# Nanobody substitutions against a nuclear transport factor 2 family protein

The target is a nuclear transport factor 2 family protein from Gammaproteobacteria.

Target sequence: MQEKIPQQLALLYAKYVDDKEFDKMGAIMVDDVKMGSHGFGSNTLEEFKEQLKFLDTFSATMHLIGNQLGEWDGDNYSGETYCVASHIYEKDGVPHKMEMGIRYTDSISAVGDTYKYTERYLNVVWEQDLPLTMG

Starting nanobody, numbered sequentially along the chain: EVQLVESGGGLVQAGGSLRLSCAASGSTISNNWVGWYRQAPGKQRVVVASIFKNDNISYSNSVKGRFTISRDNAKNTVYLQMNSLKPEDTAVYYCWLMESWTKGYWGQGTQVTVSS

Predicted starting complex, target first:
Amino acid sequence: MQEKIPQQLALLYAKYVDDKEFDKMGAIMVDDVKMGSHGFGSNTLEEFKEQLKFLDTFSATMHLIGNQLGEWDGDNYSGETYCVASHIYEKDGVPHKMEMGIRYTDSISAVGDTYKYTERYLNVVWEQDLPLTMG
Amino acid sequence: EVQLVESGGGLVQAGGSLRLSCAASGSTISNNWVGWYRQAPGKQRVVVASIFKNDNISYSNSVKGRFTISRDNAKNTVYLQMNSLKPEDTAVYYCWLMESWTKGYWGQGTQVTVSS
């Protein structure tokens, strides 16, 4: 059961982001979760939920979760999760896709009867923003 | 080379106002994602306000209604008007410009201290 927790949390994160269900993040993140990326970040779940509002500028997103490797030390997990995140928006009437290749650095700990992220750092490996033909 | 120079910080009593400026060179603010972040001692930088490439504006909940981000394209300058300041607004404020997710630039920061 513990072995599947990191994948389950990553899939729920992707679902909550893609469905814009930001209020559900408390189910998978501690209140003082540290989120980071490229020299910026947040120190609490509430701050992170504010940052997620940038997603309101996209008509759709899709976070495809892939490779995952990590280790448990007791009830504490450290690992890495690969993700390709696609973001759809409109620029001057033309649909665009902004896509990022991501390697998340993840920390997870036990909280009561469940497990939650304590830290997640987003490392962008590539990005591309191109016109999209909807078909 | 892209440079961002912040100014306008200082010491102010709670309830007061400050206006921060960020002059950009080597890149343009009109075509890029620009914003203000702040960093309290011992914490990571966190977003305060942003203007996105599609011109949408976003504020963190802690500053919404009190702070206003704007830009002057002719002066290549982004501003942060900070009203009704509180002690928890004390931080170093950083201007930020992103040409892409992998090409982001930070200013050196300007200190804002709000005394009670």
């Amino acid at each position: 059961m513990q072995e599947k927790i990191p994948q389950q949390l990553a899939l729920l994160y992707a679902k909550y982001v893609d469905d814009k269900e930001f209020d559900k993040m408390g189910a998978i993140m501690v209140d003082d979760v540290k989120m980071g990326s490229h020299g910026f970040g947040s120190n609490t779940l509430e701050e992170f939920k504010e940052q997620l509002k940038f997603l309101d500028t996209f008509s759709a997103t899709m976070h495809l979760i892939g490779n995952q490797l990590g280790e448990w030390d007791g009830d504490n997990y450290s690992g890495e999760t690969y993700c390709v995140a696609s973001h759809i928006y409109e620029k001057d009437g033309v649909p665009h896709k902004m896509e990022m290749g991501i390697r998340y650095t993840d920390s997870i700990s036990a909280v009561g009867d469940t497990y939650k992220y304590t830290e997640r750092y987003l490392n962008v490996v590539w990005e591309q923003d191109l016109p999209l033909t909807m078909g | 080379e892209v440079q961002l120079v912040e100014s306008g910080g200082g010491l102010v009593q709670a309830g007061g106002s400050l206006r921060l400026s960020c002059a950009a060179s080597g890149s343009t603010i009109s075509n890029n994602w620009v914003g203000w972040y702040r960093q309290a001692p011992g914490k990571q930088r966190v977003v305060v306000a942003s203007i996105f490439k599609n011109d949408n504006i976003s504020y963190s909940n802690s500053v919404k209604g009190r702070f206003t981000i704007s830009r002057d394209n002719a002066k290549n300058t982004v501003y942060l008007q900070m009203n009704s300041l509180k002690p928890e607004d004390t931080a170093v404020y950083y201007c930020w410009l992103m040409e892409s997710w992998t090409k982001g630039y930070w200013g050196q920061g300007t200190q804002v201290t709000v005394s009670s």

All structures and binding outcomes here are computed predictions, and none has been measured experimentally.

## 1. Candidate F52W, Y59F, S100R

The starting design has no reliable pose, so its CDR2 residues Phe52 and Tyr59 and its CDR3 residue Ser100 have no assignable partners. With all three replaced, the candidate ranks worse. Its placement is equally uncertain, leaving no contacts to explain the decline, and the starting design is kept.

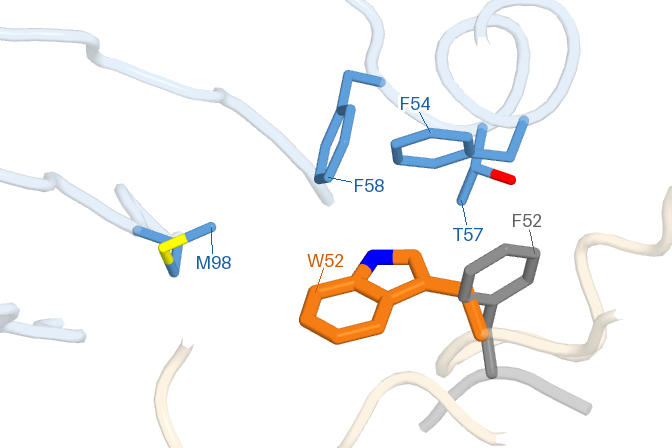
F52W near target Phe54, Thr57, Phe58 and Met98, with the old side chain gray, the new one orange and target residues blue. Throughout, dashed lines are the polar contacts of just the one model drawn; the text goes by what most predictions agree on, which may be fewer bonds.

## 2. Candidate G104H

Gly104 in CDR3 has no side chain and no known partner. Histidine here has a large positive predicted effect, and this candidate becomes the best design so far. The nanobody now settles into a pose, with His104 hydrogen-bonding to the backbone of target His38 and lying against target Phe40. A ring that is both flat and polar probably suits this pairing of exposed backbone and aromatic surface.

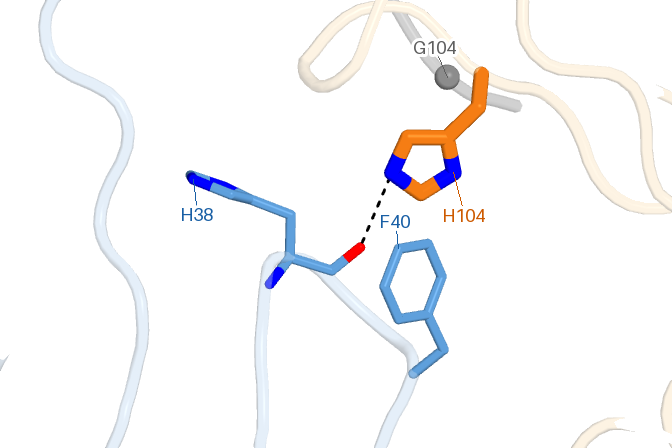
G104H with target His38 and Phe40.

## 3. Candidate S30G, W33R

In CDR1, Ser30 grazes target Lys91 and Trp33 rests on target Phe54. The calculation strongly disfavors the two substitutions, which are dropped. Gly30 has no lasting contact, Arg33 only brushes Phe54, and nanobody Trp101 loses target Ser37, although framework contacts form around target Ser42 and Asn43. Arginine may be a poor replacement for a broad aromatic ring, but the glycine could also contribute.

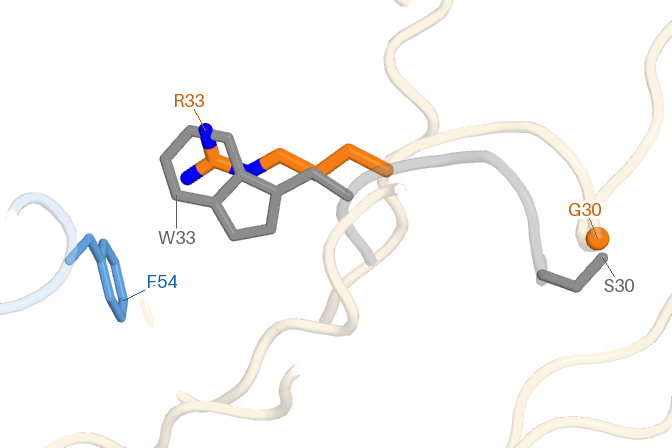
W33R and S30G, with target Phe54.

## 4. Candidate S30N, S100P

Nanobody Ser30 lightly touches target Lys91, while Ser100 hydrogen-bonds to target Glu127. The modelled interaction gets much weaker, and neither substitution is retained. No dependable pose remains. Proline lacks a hydroxyl and constrains the backbone, so it plausibly disrupts CDR3, though its effect is not separated from that of Asn30.

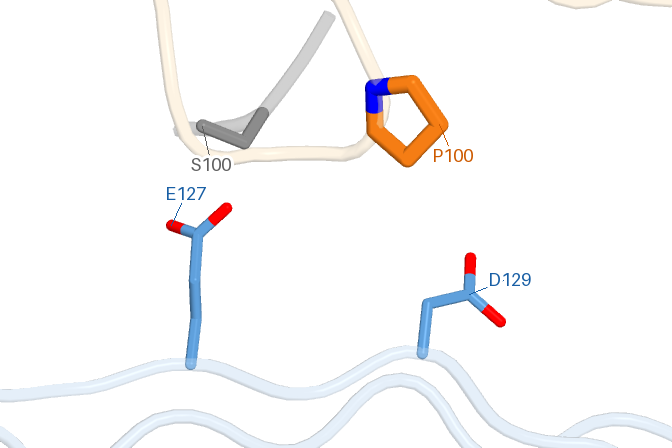
S100P laid onto the earlier pose, with target Glu127 and Asp129.

## 5. Candidate H104V

Nanobody His104 contacts both the target His38 backbone and the Phe40 ring. With valine, the design is far less likely to bind, by the model, so histidine stays. The pose becomes uncertain, suggesting that a short hydrophobic branch cannot replace a hydrogen-bonding ring.

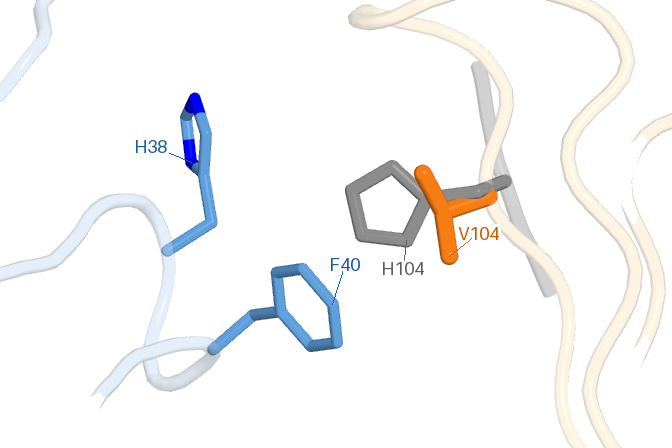
H104V with target His38 and Phe40.

## 6. Candidate I57P, H104S

Ile57 in CDR2 has no persistent target contact, whereas His104 engages target His38 and Phe40. This pair ranks far worse and is discarded. The model cannot place the nanobody reliably. Losing the histidine ring may be responsible, and proline may additionally distort CDR2.

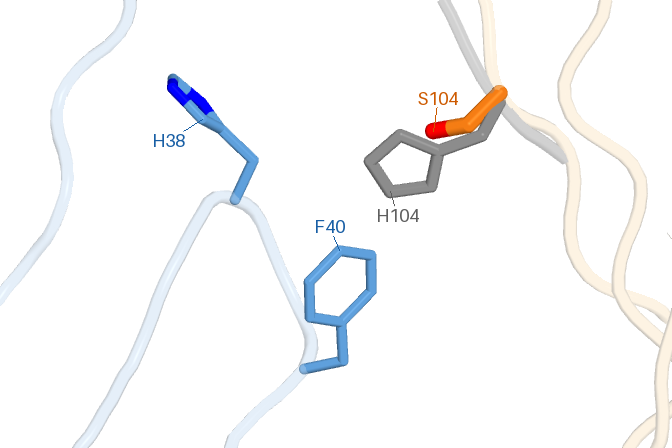
H104S laid onto the earlier pose, with target His38 and Phe40.

## 7. Candidate N31A, N56T, W96D

Asn31 in CDR1 skims target Lys91, Asn56 in CDR2 lies against target Thr57, and Trp96 in CDR3 just reaches target Phe40. The predicted effect is about neutral, and the best design so far stands.

None of the new residues keeps a steady contact, and nanobody Lys53 loses its salt bridge to target Asp129. Meanwhile, framework Gln44 trades target Asn43 for hydrogen bonds to the backbones of target Met35 and Ser42, and framework Lys43 meets Asn43. These gains may offset the losses.

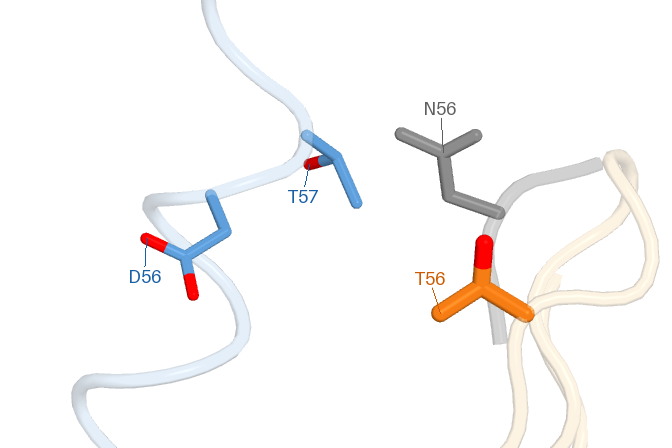
N56T with target Asp56 and Thr57.

## 8. Candidate S100P, T102I

Within CDR3, Ser100 hydrogen-bonds to target Glu127 and Thr102 nestles against target His38 and Val124. The candidate is heavily disfavored by the calculation and set aside. As in the earlier Pro100 variant, the pose is lost, which casts suspicion on proline without clearing isoleucine.

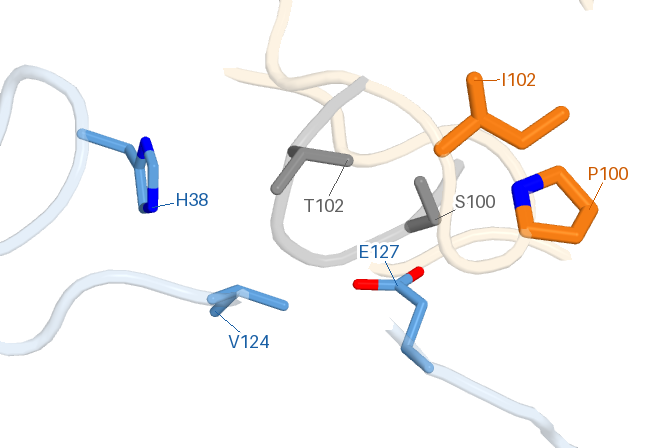
T102I and S100P laid onto the earlier pose, with target His38, Val124 and Glu127.

## 9. Candidate T102S, H104T

Nanobody Thr102 and His104 both meet target His38, and they also touch Val124 and Phe40, respectively. Shrinking both has a large negative predicted effect, so they remain unchanged. No trustworthy pose emerges, perhaps because removing a methyl group and a ring leaves too little surface against this target loop.

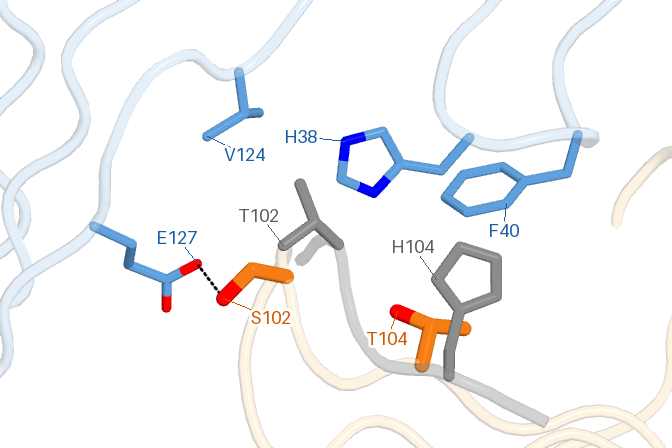
T102S and H104T with target His38, Phe40, Val124 and Glu127.

## 10. Candidate H104S

Here serine alone replaces nanobody His104, the partner of target His38 and Phe40. The modelled interaction gets weaker, and histidine is kept. Ser104 makes no stable contact, framework Gln44 loses target Asn43, and nanobody Trp101 stops packing against target Ser37. Serine is apparently too short to span the gap. The steeper decline in candidate 6 suggests that Pro57 adds its own penalty.

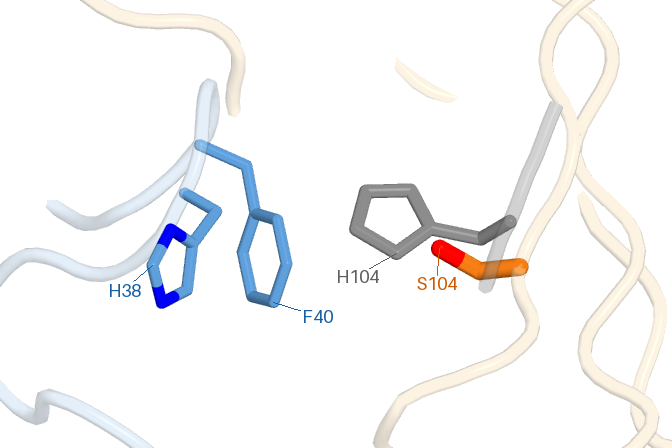
H104S with target His38 and Phe40.

## 11. Candidate S100T, T102R, H104R

These CDR3 positions contact target Glu127 (Ser100), His38 and Val124 (Thr102), and His38 and Phe40 (His104). The triple variant ranks much worse and is not carried forward. Its pose is unresolved. Two long, charged arginines may fit poorly where compact residues sit, but no single substitution can be blamed.

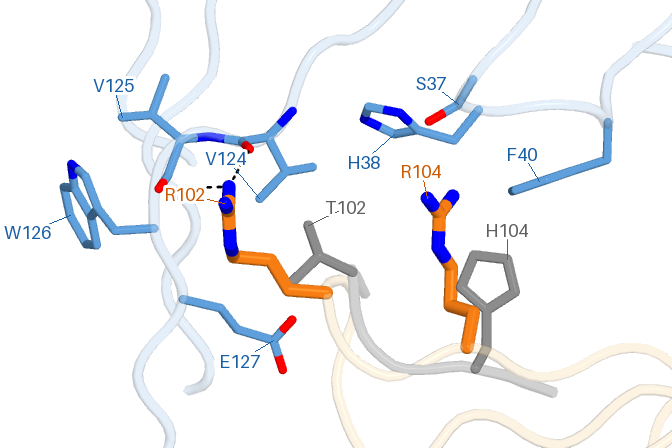
T102R and H104R with target residues including His38, Phe40, Val124 and Glu127.

## 12. Candidate F52N, W96R

Phe52 in CDR2 leans on target Thr57 and Phe58, while Trp96 in CDR3 makes marginal contact with target Phe40. By the model, binding becomes much less likely, and both aromatics stay. The variant has no settled pose. Since candidate 7 tolerates losing Trp96, the missing Phe52 ring is a reasonable suspect, although Arg96 could itself be disruptive.

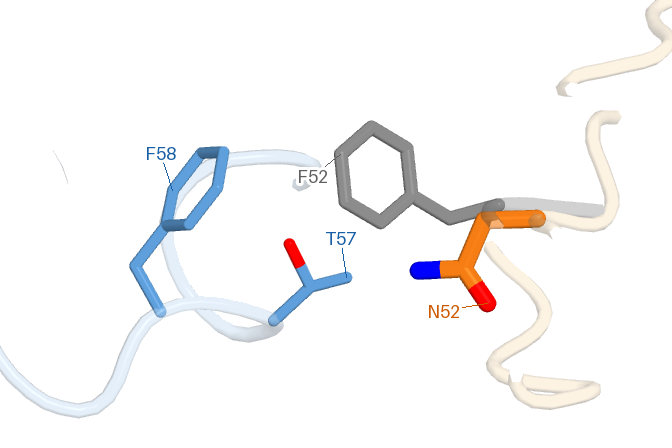
F52N laid onto the earlier pose, with target Thr57 and Phe58.

## 13. Candidate S58A

Ser58 in CDR2 faintly touches target Lys53 and Phe54. The predicted effect of alanine is negative, leaving the best design so far unchanged. Ala58 has no sustained contact, so the smaller side chain probably falls short of the target helix.

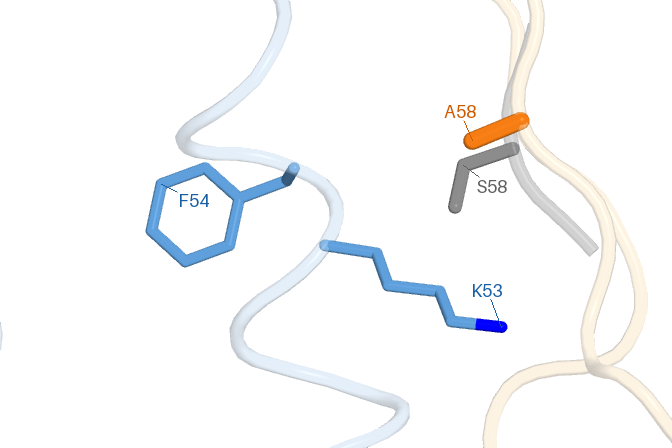
S58A with target Lys53 and Phe54.

## 14. Candidate N56K, S58V, K103N

In CDR2, Asn56 rests on target Thr57 and Ser58 grazes target Lys53 and Phe54, while Lys103 in CDR3 has no regular partner. The calculation favors this combination, making it the best design so far.

Lys56 preserves the Thr57 contact, Val58 packs against target Lys53, and Asn103 remains unengaged. Valine may fill space along the lysine's hydrocarbon stem that alanine and serine leave open, though the gain belongs to the three substitutions together.

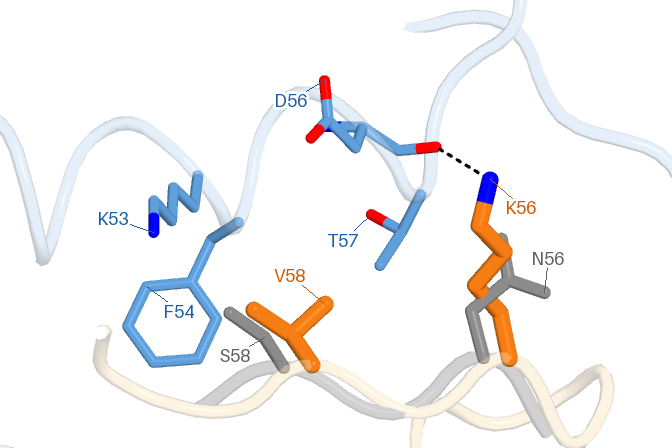
N56K and S58V with target Lys53, Phe54, Asp56 and Thr57.

## 15. Candidate I29V, I57A

Neither Ile29 in CDR1 nor Ile57 in CDR2 touches the target consistently. With both shortened, the modelled interaction gets stronger, and the pair is carried forward. The new residues also lack steady contacts, but nanobody Trp33 gains target Phe58, and nanobody Lys64 no longer sits close to the like-charged target Lys53. The benefit therefore seems indirect, possibly through a small adjustment of the loops.

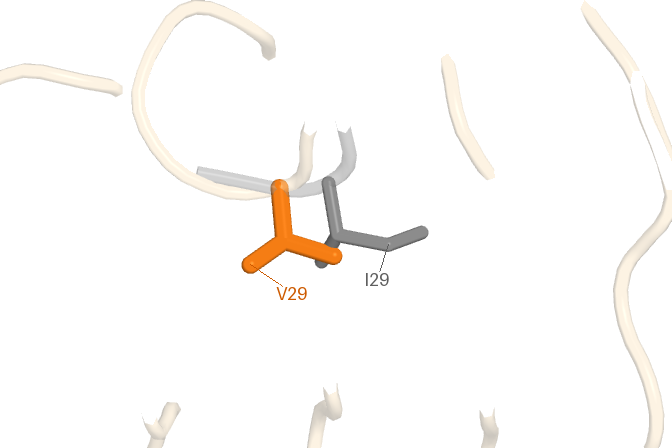
I29V, with no target residue close enough to be drawn.

## 16. Candidate K53E, Y59W

In CDR2, Lys53 forms a salt bridge with target Asp129 and a hydrogen bond from its backbone to target Lys91, while Tyr59 brushes target Lys53. The candidate ranks far worse and is dropped.

The pose shifts. Glu53 only grazes target Thr57 and Glu90, and Trp59 still scarcely reaches target Lys53. Nanobody Phe52 exchanges target Phe58 and Tyr89 for Phe54, and nanobody Asn54 loses Tyr89, although CDR3 gains contacts with target Met98 and Glu127. Charge reversal near acidic Asp129 is a likely cause, but Y59W is not tested separately.

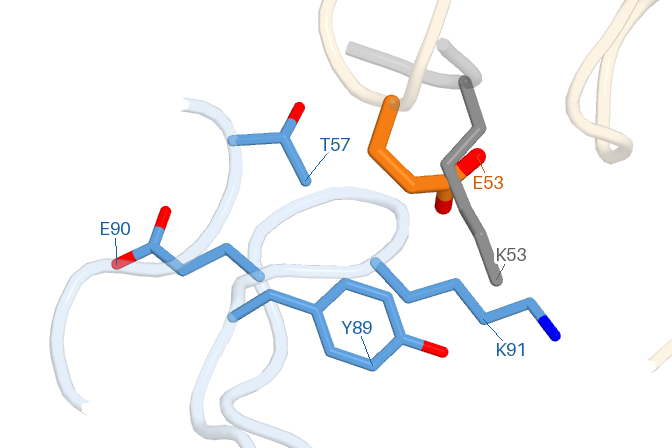
K53E with the old binder laid onto the new pose, beside target Thr57, Tyr89, Glu90 and Lys91.

## What the predictions favor

The best design overall is candidate 15, carrying I29V, N56K, I57A, S58V, K103N and G104H. It ranks far better than the start, with moderate confidence in its predicted interface.

Final sequence: EVQLVESGGGLVQAGGSLRLSCAASGSTVSNNWVGWYRQAPGKQRVVVASIFKNDKAVYSNSVKGRFTISRDNAKNTVYLQMNSLKPEDTAVYYCWLMESWTNHYWGQGTQVTVSS

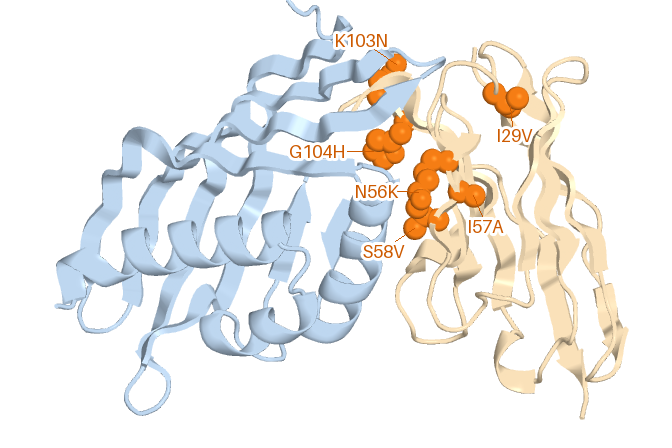
The final complex, with the target pale blue, the nanobody pale orange and side chains that differ from the start as orange spheres.

In CDR3, the predictions most clearly favor histidine at 104, offering a hydrogen bond to the target His38 backbone and a ring against Gly39 and Phe40. Compact Thr102 meets target His38 and Val124. Trp101, never substituted, covers target Ser37, Phe40, Met100, Leu122 and Val124 and hydrogen-bonds to Ser37 and Glu127.

On CDR1 and CDR2, the predictions favor aromatics at 33 and 52, which together cover target Phe54, Thr57, Phe58 and Tyr89. They also favor a positive residue at 53 facing target Asp129, and valine at 58 against target Lys53 and Asp56, although these preferences rest on combined substitutions.

The calculation disfavors small side chains at 104 and alanine at 58. With less certain attribution, it also argues against proline at 57 or 100, arginine at 102 or 104, a negative charge at 53, and polar replacements for the rings at 33 and 52.